The target was a MarR family winged helix-turn-helix transcriptional regulator from Vibrio.

Target sequence: MAPKSVDTIIEQLHNEIPEVEILATEVIARMIRIAKKLDVELGALHKQYGLKKGEFDVIATLRRAGKPYQLTPTELLNSLLLTSGAMTNRLDRLEGKGLIKRTHSQSDRRSIIVELTKCGYQLFDEMFDENIELQKRLVSSVENKEQLNHLLKSWEI

Starting nanobody, numbered sequentially along the chain: EVQLVESGGGLVEAGGSLRLSCVASGLTLEGAGIAWFRQVPGQEREFVSHILRKDDITYYADSVKGRFTISRDNAKNAMYLQMNELKPDDTAVYYCAAKDWRRDSSSSVRISTFWGQGTQVTVSS

Predicted starting complex, target first:
Amino acid sequence: MAPKSVDTIIEQLHNEIPEVEILATEVIARMIRIAKKLDVELGALHKQYGLKKGEFDVIATLRRAGKPYQLTPTELLNSLLLTSGAMTNRLDRLEGKGLIKRTHSQSDRRSIIVELTKCGYQLFDEMFDENIELQKRLVSSVENKEQLNHLLKSWEI
Amino acid sequence: EVQLVESGGGLVEAGGSLRLSCVASGLTLEGAGIAWFRQVPGQEREFVSHILRKDDITYYADSVKGRFTISRDNAKNAMYLQMNELKPDDTAVYYCAAKDWRRDSSSSVRISTFWGQGTQVTVSS
Repeated sequence: MAPKSVDTIIEQLHNEIPEVEILATEVIARMIRIAKKLDVELGALHKQYGLKKGEFDVIATLRRAGKPYQLTPTELLNSLLLTSGAMTNRLDRLEGKGLIKRTHSQSDRRSIIVELTKCGYQLFDEMFDENIELQKRLVSSVENKEQLNHLLKSWEI
Repeated sequence: EVQLVESGGGLVEAGGSLRLSCVASGLTLEGAGIAWFRQVPGQEREFVSHILRKDDITYYADSVKGRFTISRDNAKNAMYLQMNELKPDDTAVYYCAAKDWRRDSSSSVRISTFWGQGTQVTVSS
């Protein structure tokens, strides 16, 4: 059987446990479904540029950091909410593509500095407009985007 | 009407070379994002190489870096893929692609992607 819509799942749950308020469940289910769809659509664009899952986010994070476009792996982990294993794998692939480089810090013998290369910078610059236009399309059905954003900003976990 | 026409595919033995060509009409390749992709039947289309539209910086998939060279000839409105040290794993239909960047009457940028019909490359072991 294929997965059912959130409406169907919530309807089934309400029929089985009518005493329980399930609006929070519905909100969470919709958010997870939307996040998965957004991930798929954005990933498809990134794949057109030879980037695997999450690789665009690394180069974007380095670009946002400003000159000299350098961050430690810890700073990247904090920005991207990744496990250390997932980060290492992505850095290996990005360096193999020539989009970043890693060097050892002179002041800390075991520290690694991750820097965006010229190729990485220019790839991001080319992808940025296309990525923004895709994002606009993905949220185009939302009638009041400003209100949605205010609600999301207030949502603390 | 935009057309991209690939040529230069064929059968080649492992270790050999081929040069693919893609001639564009209805679109000026200078200033466009241009790329090569490849597809093995039953698999998704795979990125091969790209010339970034602003600075002519070339970018390659890991699997072809060092062996393939993408180039553009603005006078002929053509792009090329020089494929050296070919391997059986390079067997695929190769497609050229171009992305056209246009400003509309709003502040938005419209991006259109055009594809060639593909040319078969077969690398025998």

Every structure and outcome described here came from a model's prediction, and none was measured in an experiment.

The first mutant combined D55Y and Y59K in the nanobody's CDR2. In the starting design, which served as the template, D55 hydrogen-bonded to the target's Q122. Y59 donated a hydrogen bond to the backbone of the target's Y49 and rested against its K97, L99, C119 and L123. Swapping in the pair gave a far weaker predicted binder. The model could not place it on the target with confidence, so there were no new contacts to read. A lysine would plausibly sit poorly among those largely nonpolar side chains, but either substitution could have been responsible.

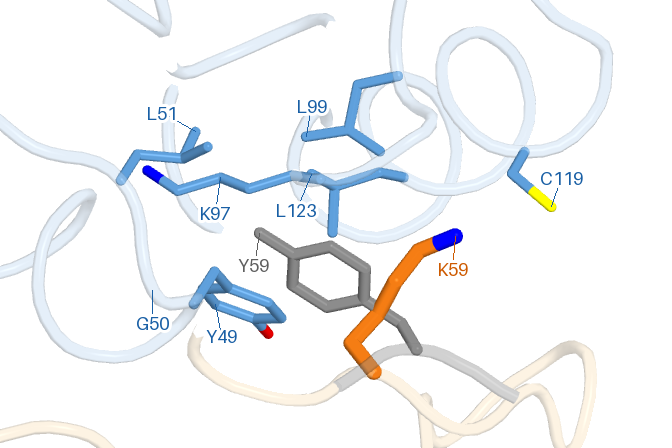
Y59K, with the old side chain in gray, the new one in orange and target residues in blue, including Y49, K97, L99, C119 and L123. Each close-up shows one of several predicted models, with close polar atoms joined by dashes; the description keeps to bonds found in a majority of the models.

Next came W101R, in CDR3, where the tryptophan lay against the target's acidic E126 and D129. This mutant was probably indistinguishable from the template in predicted binding. The arginine formed a salt bridge with D129 and a hydrogen bond to the backbone of E126, while the binder's D62 lost its hydrogen bond to the backbone of the target's K97. A positive charge suits an acidic surface, but it may only have repaid the loss of the broad indole ring. The template stayed as it was.

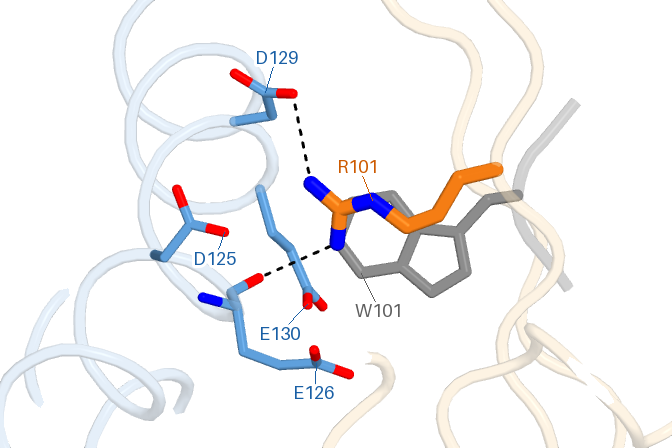
W101R beside the target's D125, E126, D129 and E130.

D55H and I111R together replaced the CDR2 aspartate bonded to the target's Q122 and a CDR3 isoleucine that leaned on the target's E130. The predicted affinity of this pair trailed the template's by a wide margin. No reliable binding mode emerged, which left the cause open. Offering an arginine near a glutamate was evidently not enough to make this combination work.

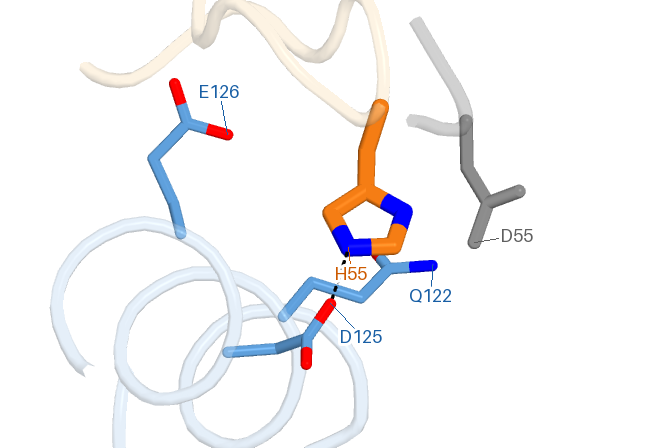
D55H near the target's Q122, D125 and E126.

Y59D returned to the tyrosine that reached the target's Y49 backbone, and was paired with V109M at a CDR3 position that only grazed the target's E133. With both in place, binding was expected to decrease relative to the template. D59 made a salt bridge with the target's K97 but kept none of the tyrosine's other contacts, and M109 merely brushed D129 and E133. The binder's I111 gained contact with D129, but its H50 and D62 lost hydrogen bonds and its I57 lost touch with K118. One new charge pair was probably poor compensation for a well-seated ring, although the methionine was not tested separately.

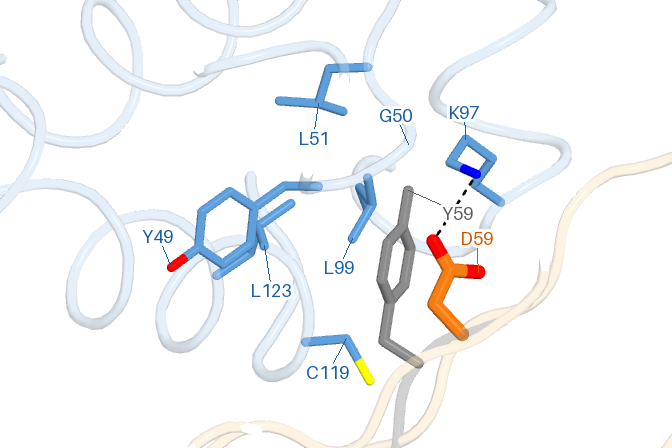
Y59D among the target's Y49, K97, L99, C119 and L123.

The next mutant joined I57F to W101R. In CDR2, I57 lay across the target's helical K118, C119 and Q122, while W101 still covered E126 and D129. Swapping these in produced a stronger predicted binder. F57 touched the same three residues as the isoleucine, and R101 again paired with D129. The binder's Y59 added side-chain contact with Y49 and its V109 settled against D129, though H50, D55 and D62 each lost a hydrogen bond. Since W101R alone had been neutral, the phenylalanine was the likely source of the gain, perhaps because a flat ring covered that stretch of helix more fully. Both substitutions entered the template.

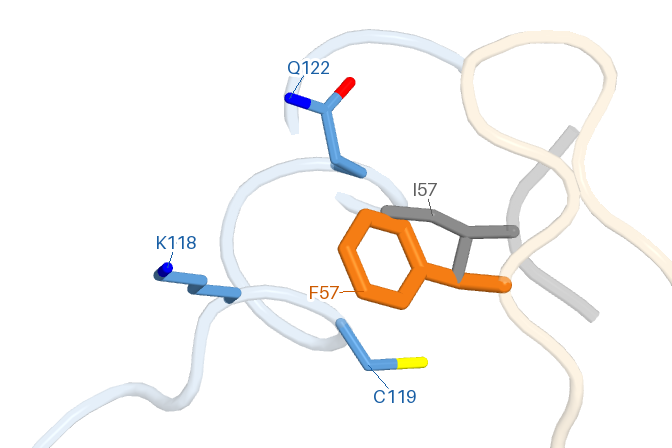
I57F against the target's K118, C119 and Q122.

H50K and K99L changed two binder residues near the target's Y49. H50, in CDR2, rested on that tyrosine. K99, in CDR3, touched it too, while hydrogen-bonding to the target's Q48 and forming a salt bridge with its E130. The model flagged this mutant as probably much looser than the template. It found no dependable docked structure. Leucine can supply neither of the lysine's polar interactions, which is one plausible explanation, but the new lysine at position 50 may also have fitted badly.

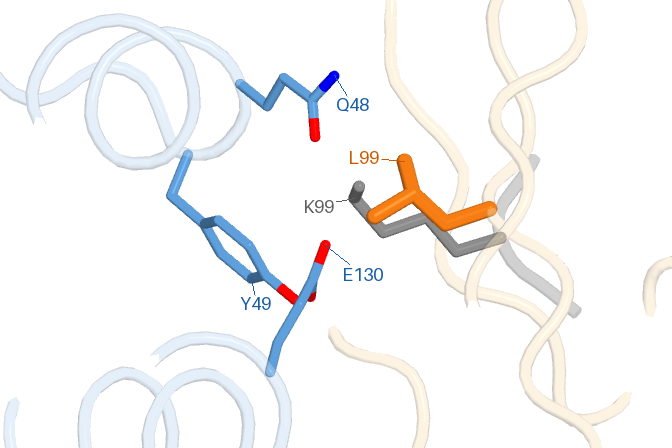
K99L with the target's Q48, Y49 and E130.

S108T altered a CDR3 serine that made only glancing contact with the target's E133. The predicted affinity roughly equalled the template's. Threonine met E133 just as lightly, suggesting that an extra methyl group at the rim of the interface had little to gain or disturb. It was not carried forward.

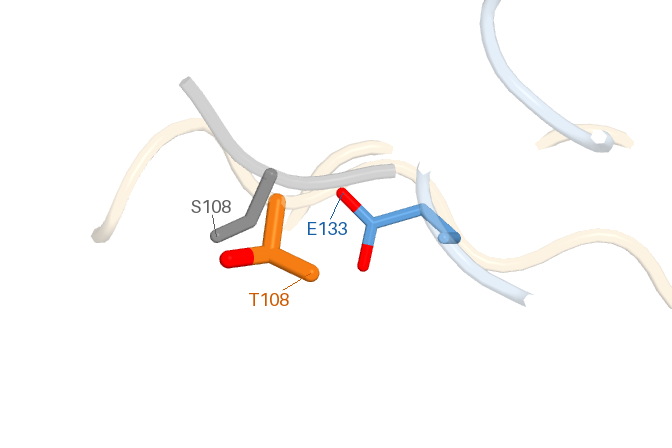
S108T next to the target's E133.

L52Y and V109I enlarged two hydrophobic binder residues. L52, in CDR2, nestled against the target's Q122, L123 and E126, and V109 lay against its D129. For this mutant, binding was expected to fall far below that of the template. Both new side chains kept the old partners, and the binder even gained a salt bridge from R53 to E126 and a hydrogen bond from D55 to Q122. However, its Y59 lost both the hydrogen bond and the side-chain contact with Y49, and its K65 lost a hydrogen bond to the backbone of G96. The bulky tyrosine may have levered the nanobody away from that side of the site, though V109I could have contributed.

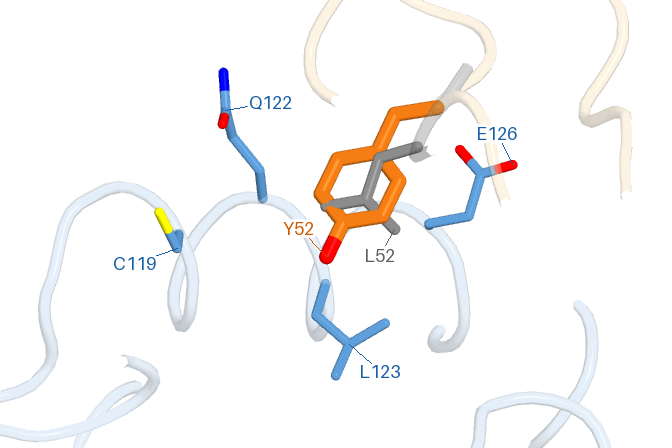
L52Y facing the target's C119, Q122, L123 and E126.

R53W replaced a CDR2 arginine that lay along the target's E126 and hydrogen-bonded to it through its own backbone. Swapping in tryptophan left a weaker predicted binder. W53 preserved both interactions and added none, so the contacts did not explain the drop. In this setting the ring may have found nothing to offset the loss of a positive charge near an acidic helix.

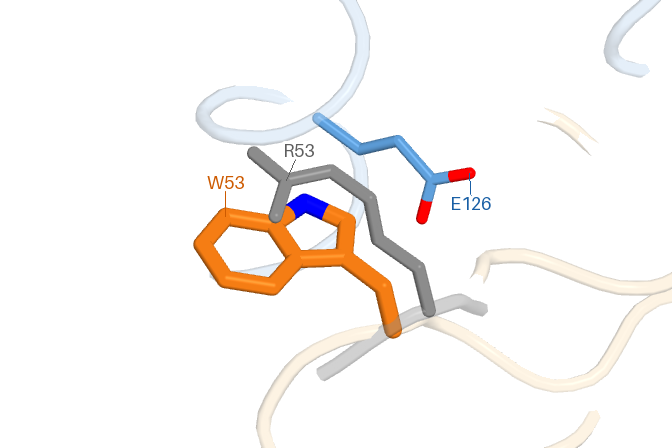
R53W beside the target's E126.

Another CDR2 mutant carried L52R and T58A. The leucine contacted the target's Q122, L123 and E126, whereas the threonine scarcely reached its C119. This pair was flagged as probably far looser than the template. The model did not settle on a trustworthy complex. Forcing a long, charged side chain against L123 seemed the likelier problem, but the two substitutions could not be separated.

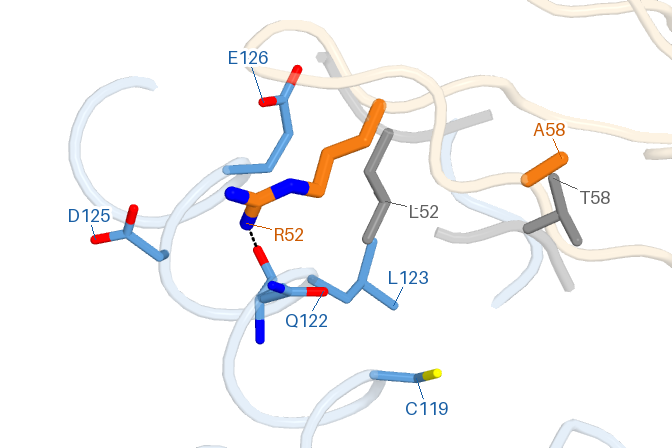
L52R and T58A near the target's C119, Q122, L123, D125 and E126.

L52V, on its own, shortened the same leucine beside the target's Q122, L123 and E126. The predicted affinity it conferred exceeded the template's. Valine kept Q122 and L123 and no longer reached E126, which regained its hydrogen bond with the binder's H50. The binder's D55 also came to rest on Q122, while its Y59 lost contact with C119 and its R101 lost the salt bridge to D129. The smaller side chain probably relieved crowding and let CDR2 sit more comfortably on the helix. V52 became part of the template.

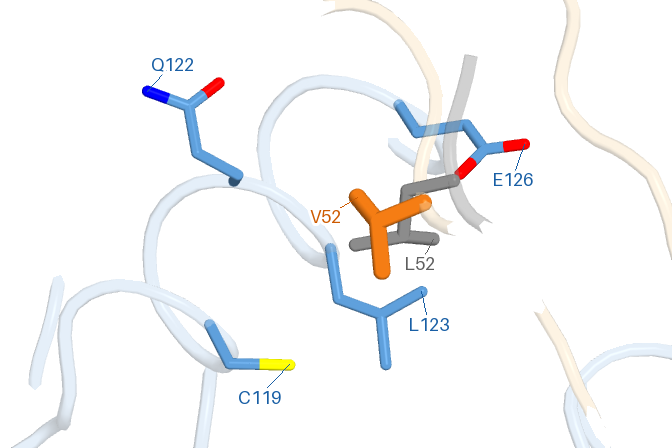
L52V with the target's C119, Q122, L123 and E126.

V52I and F57E then changed the valine touching the target's Q122 and L123 and the phenylalanine spanning its K118, C119 and Q122. With these two, binding was expected to decrease sharply relative to the template. I52 extended its reach to C119 and E126. E57 formed a salt bridge with K118 but let go of Q122, and the binder's Y59 traded contact with K97 for C119. An exposed salt bridge may have been worth less than the ring it replaced, and the isoleucine may have brought back the crowding.

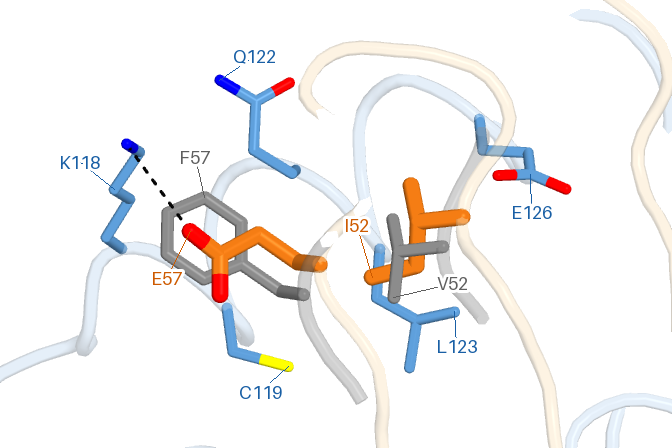
V52I and F57E along the target's K118, C119, Q122, L123 and E126.

R53W was tried again, now next to V52 and together with D104R. R53 still lay along the target's E126, while D104, in CDR3, had no consistent partner on the target. Swapping in both yielded a stronger predicted binder. This time W53 spread over Q122, D125 and E126 while keeping its backbone hydrogen bond, and the binder's S107 gained a backbone hydrogen bond to the target's K136. R104 made no lasting contact. The smaller neighbour at position 52 may have allowed the indole to lie down on the helix, or D104R may have helped by restoring positive charge near an acidic surface. Neither could be credited alone, and both joined the template.

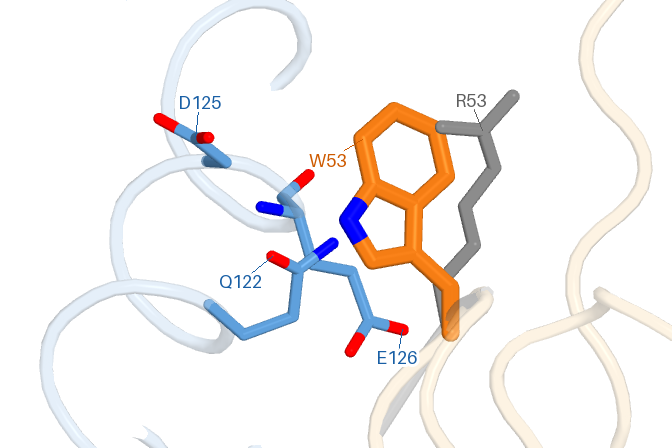
R53W over the target's Q122, D125 and E126.

F57I and R101F restored the original residue at one position and introduced a ring at the other. F57 had covered the target's K118, C119 and Q122, and R101 had lain against E126 and hydrogen-bonded to its backbone. The model flagged the mutant as probably much looser than the template. I57 kept the same three partners, and F101 touched E126 without the hydrogen bond. The binder's V52 lost L123, its W53 lost Q122 and D125, and its R110 came close to the target's like-charged R137. A new salt bridge from the binder's R104 to D129 did not rescue it. The pattern suggested that CDR2 sat less snugly, though either substitution could have caused that.

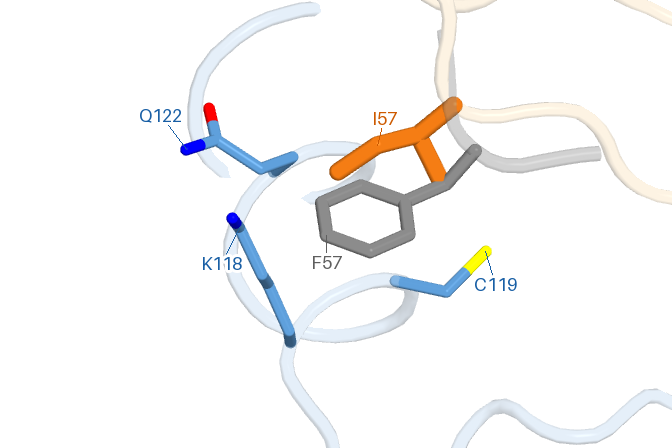
F57I against the target's K118, C119 and Q122.

F57L and Y59F altered two CDR2 rings, one lying on the target's K118, C119 and Q122, the other bonded to its Y49 backbone and touching Y49, K97, L99 and L123. Their predicted affinity fell well short of the template's. L57 retained its neighbours, and F59 contacted K97, L99, C119 and L123 but lost Y49 altogether. The binder's V52 slipped off L123 and its W53 off Q122, while its W53, K54 and D55 made new polar contacts with D125 or Q122. Removing the tyrosine hydroxyl probably released an anchor, and leucine may have covered the helix less well than phenylalanine.

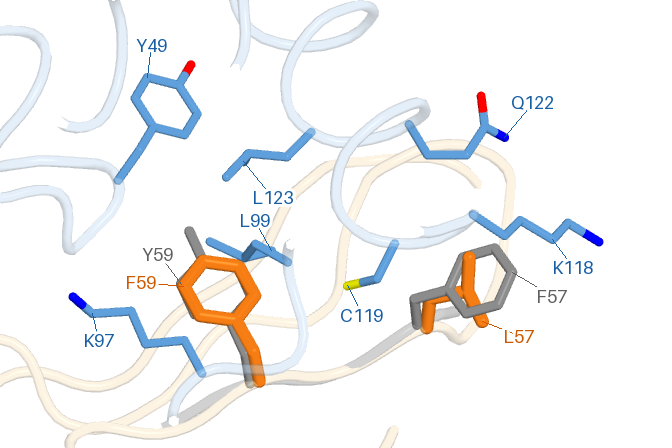
Y59F and F57L with the target's Y49, K97, L99, K118, C119, Q122 and L123.

The best design overall carried L52V, R53W, I57F, W101R and D104R. It was predicted to bind far better than the starting nanobody, with a confidently modelled interface.

Final sequence: EVQLVESGGGLVEAGGSLRLSCVASGLTLEGAGIAWFRQVPGQEREFVSHIVWKDDFTYYADSVKGRFTISRDNAKNAMYLQMNELKPDDTAVYYCAAKDRRRRSSSSVRISTFWGQGTQVTVSS

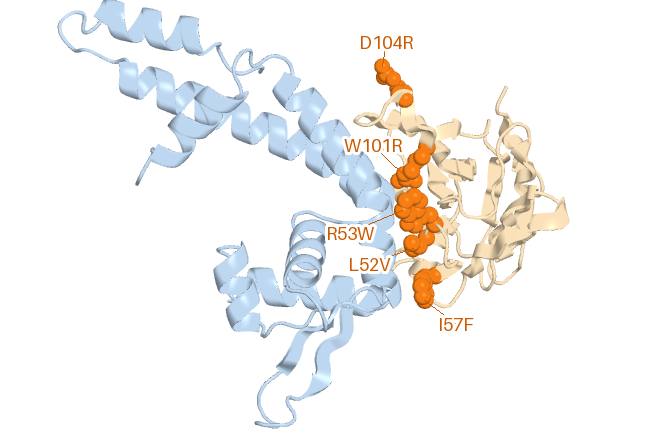
The whole final complex, with the target in pale blue, the binder in pale orange and the side chains that differ from the start as orange spheres.

For this target, the predictions favored a close-fitting CDR2 along the helix running from K118 to E126. The binder did best with a small hydrophobic valine at 52, a phenylalanine at 57 and a tyrosine at 59 that could both meet the target's L99 and L123 and hydrogen-bond to its Y49 backbone. Tryptophan at 53 was favored only in the company of V52 and R104. Around that core, the binder's H50 bonded to the target's E126, its K99 linked Q48 and E130, and its framework residues F37, E44 and F47 held the target's K47 to G50. Arginine and tryptophan were about equally acceptable at binder position 101, and serine or threonine served at 108.

The predictions argued against enlarging binder position 52, giving up the ring at 57, or replacing Y59, D55 or the H50 and K99 pair, although most of that evidence came from double mutants. They also gave little reason to chase salt bridges, since mutants that exchanged a well-placed aromatic ring for a charge pair at 57 or 59 were modelled as weaker binders.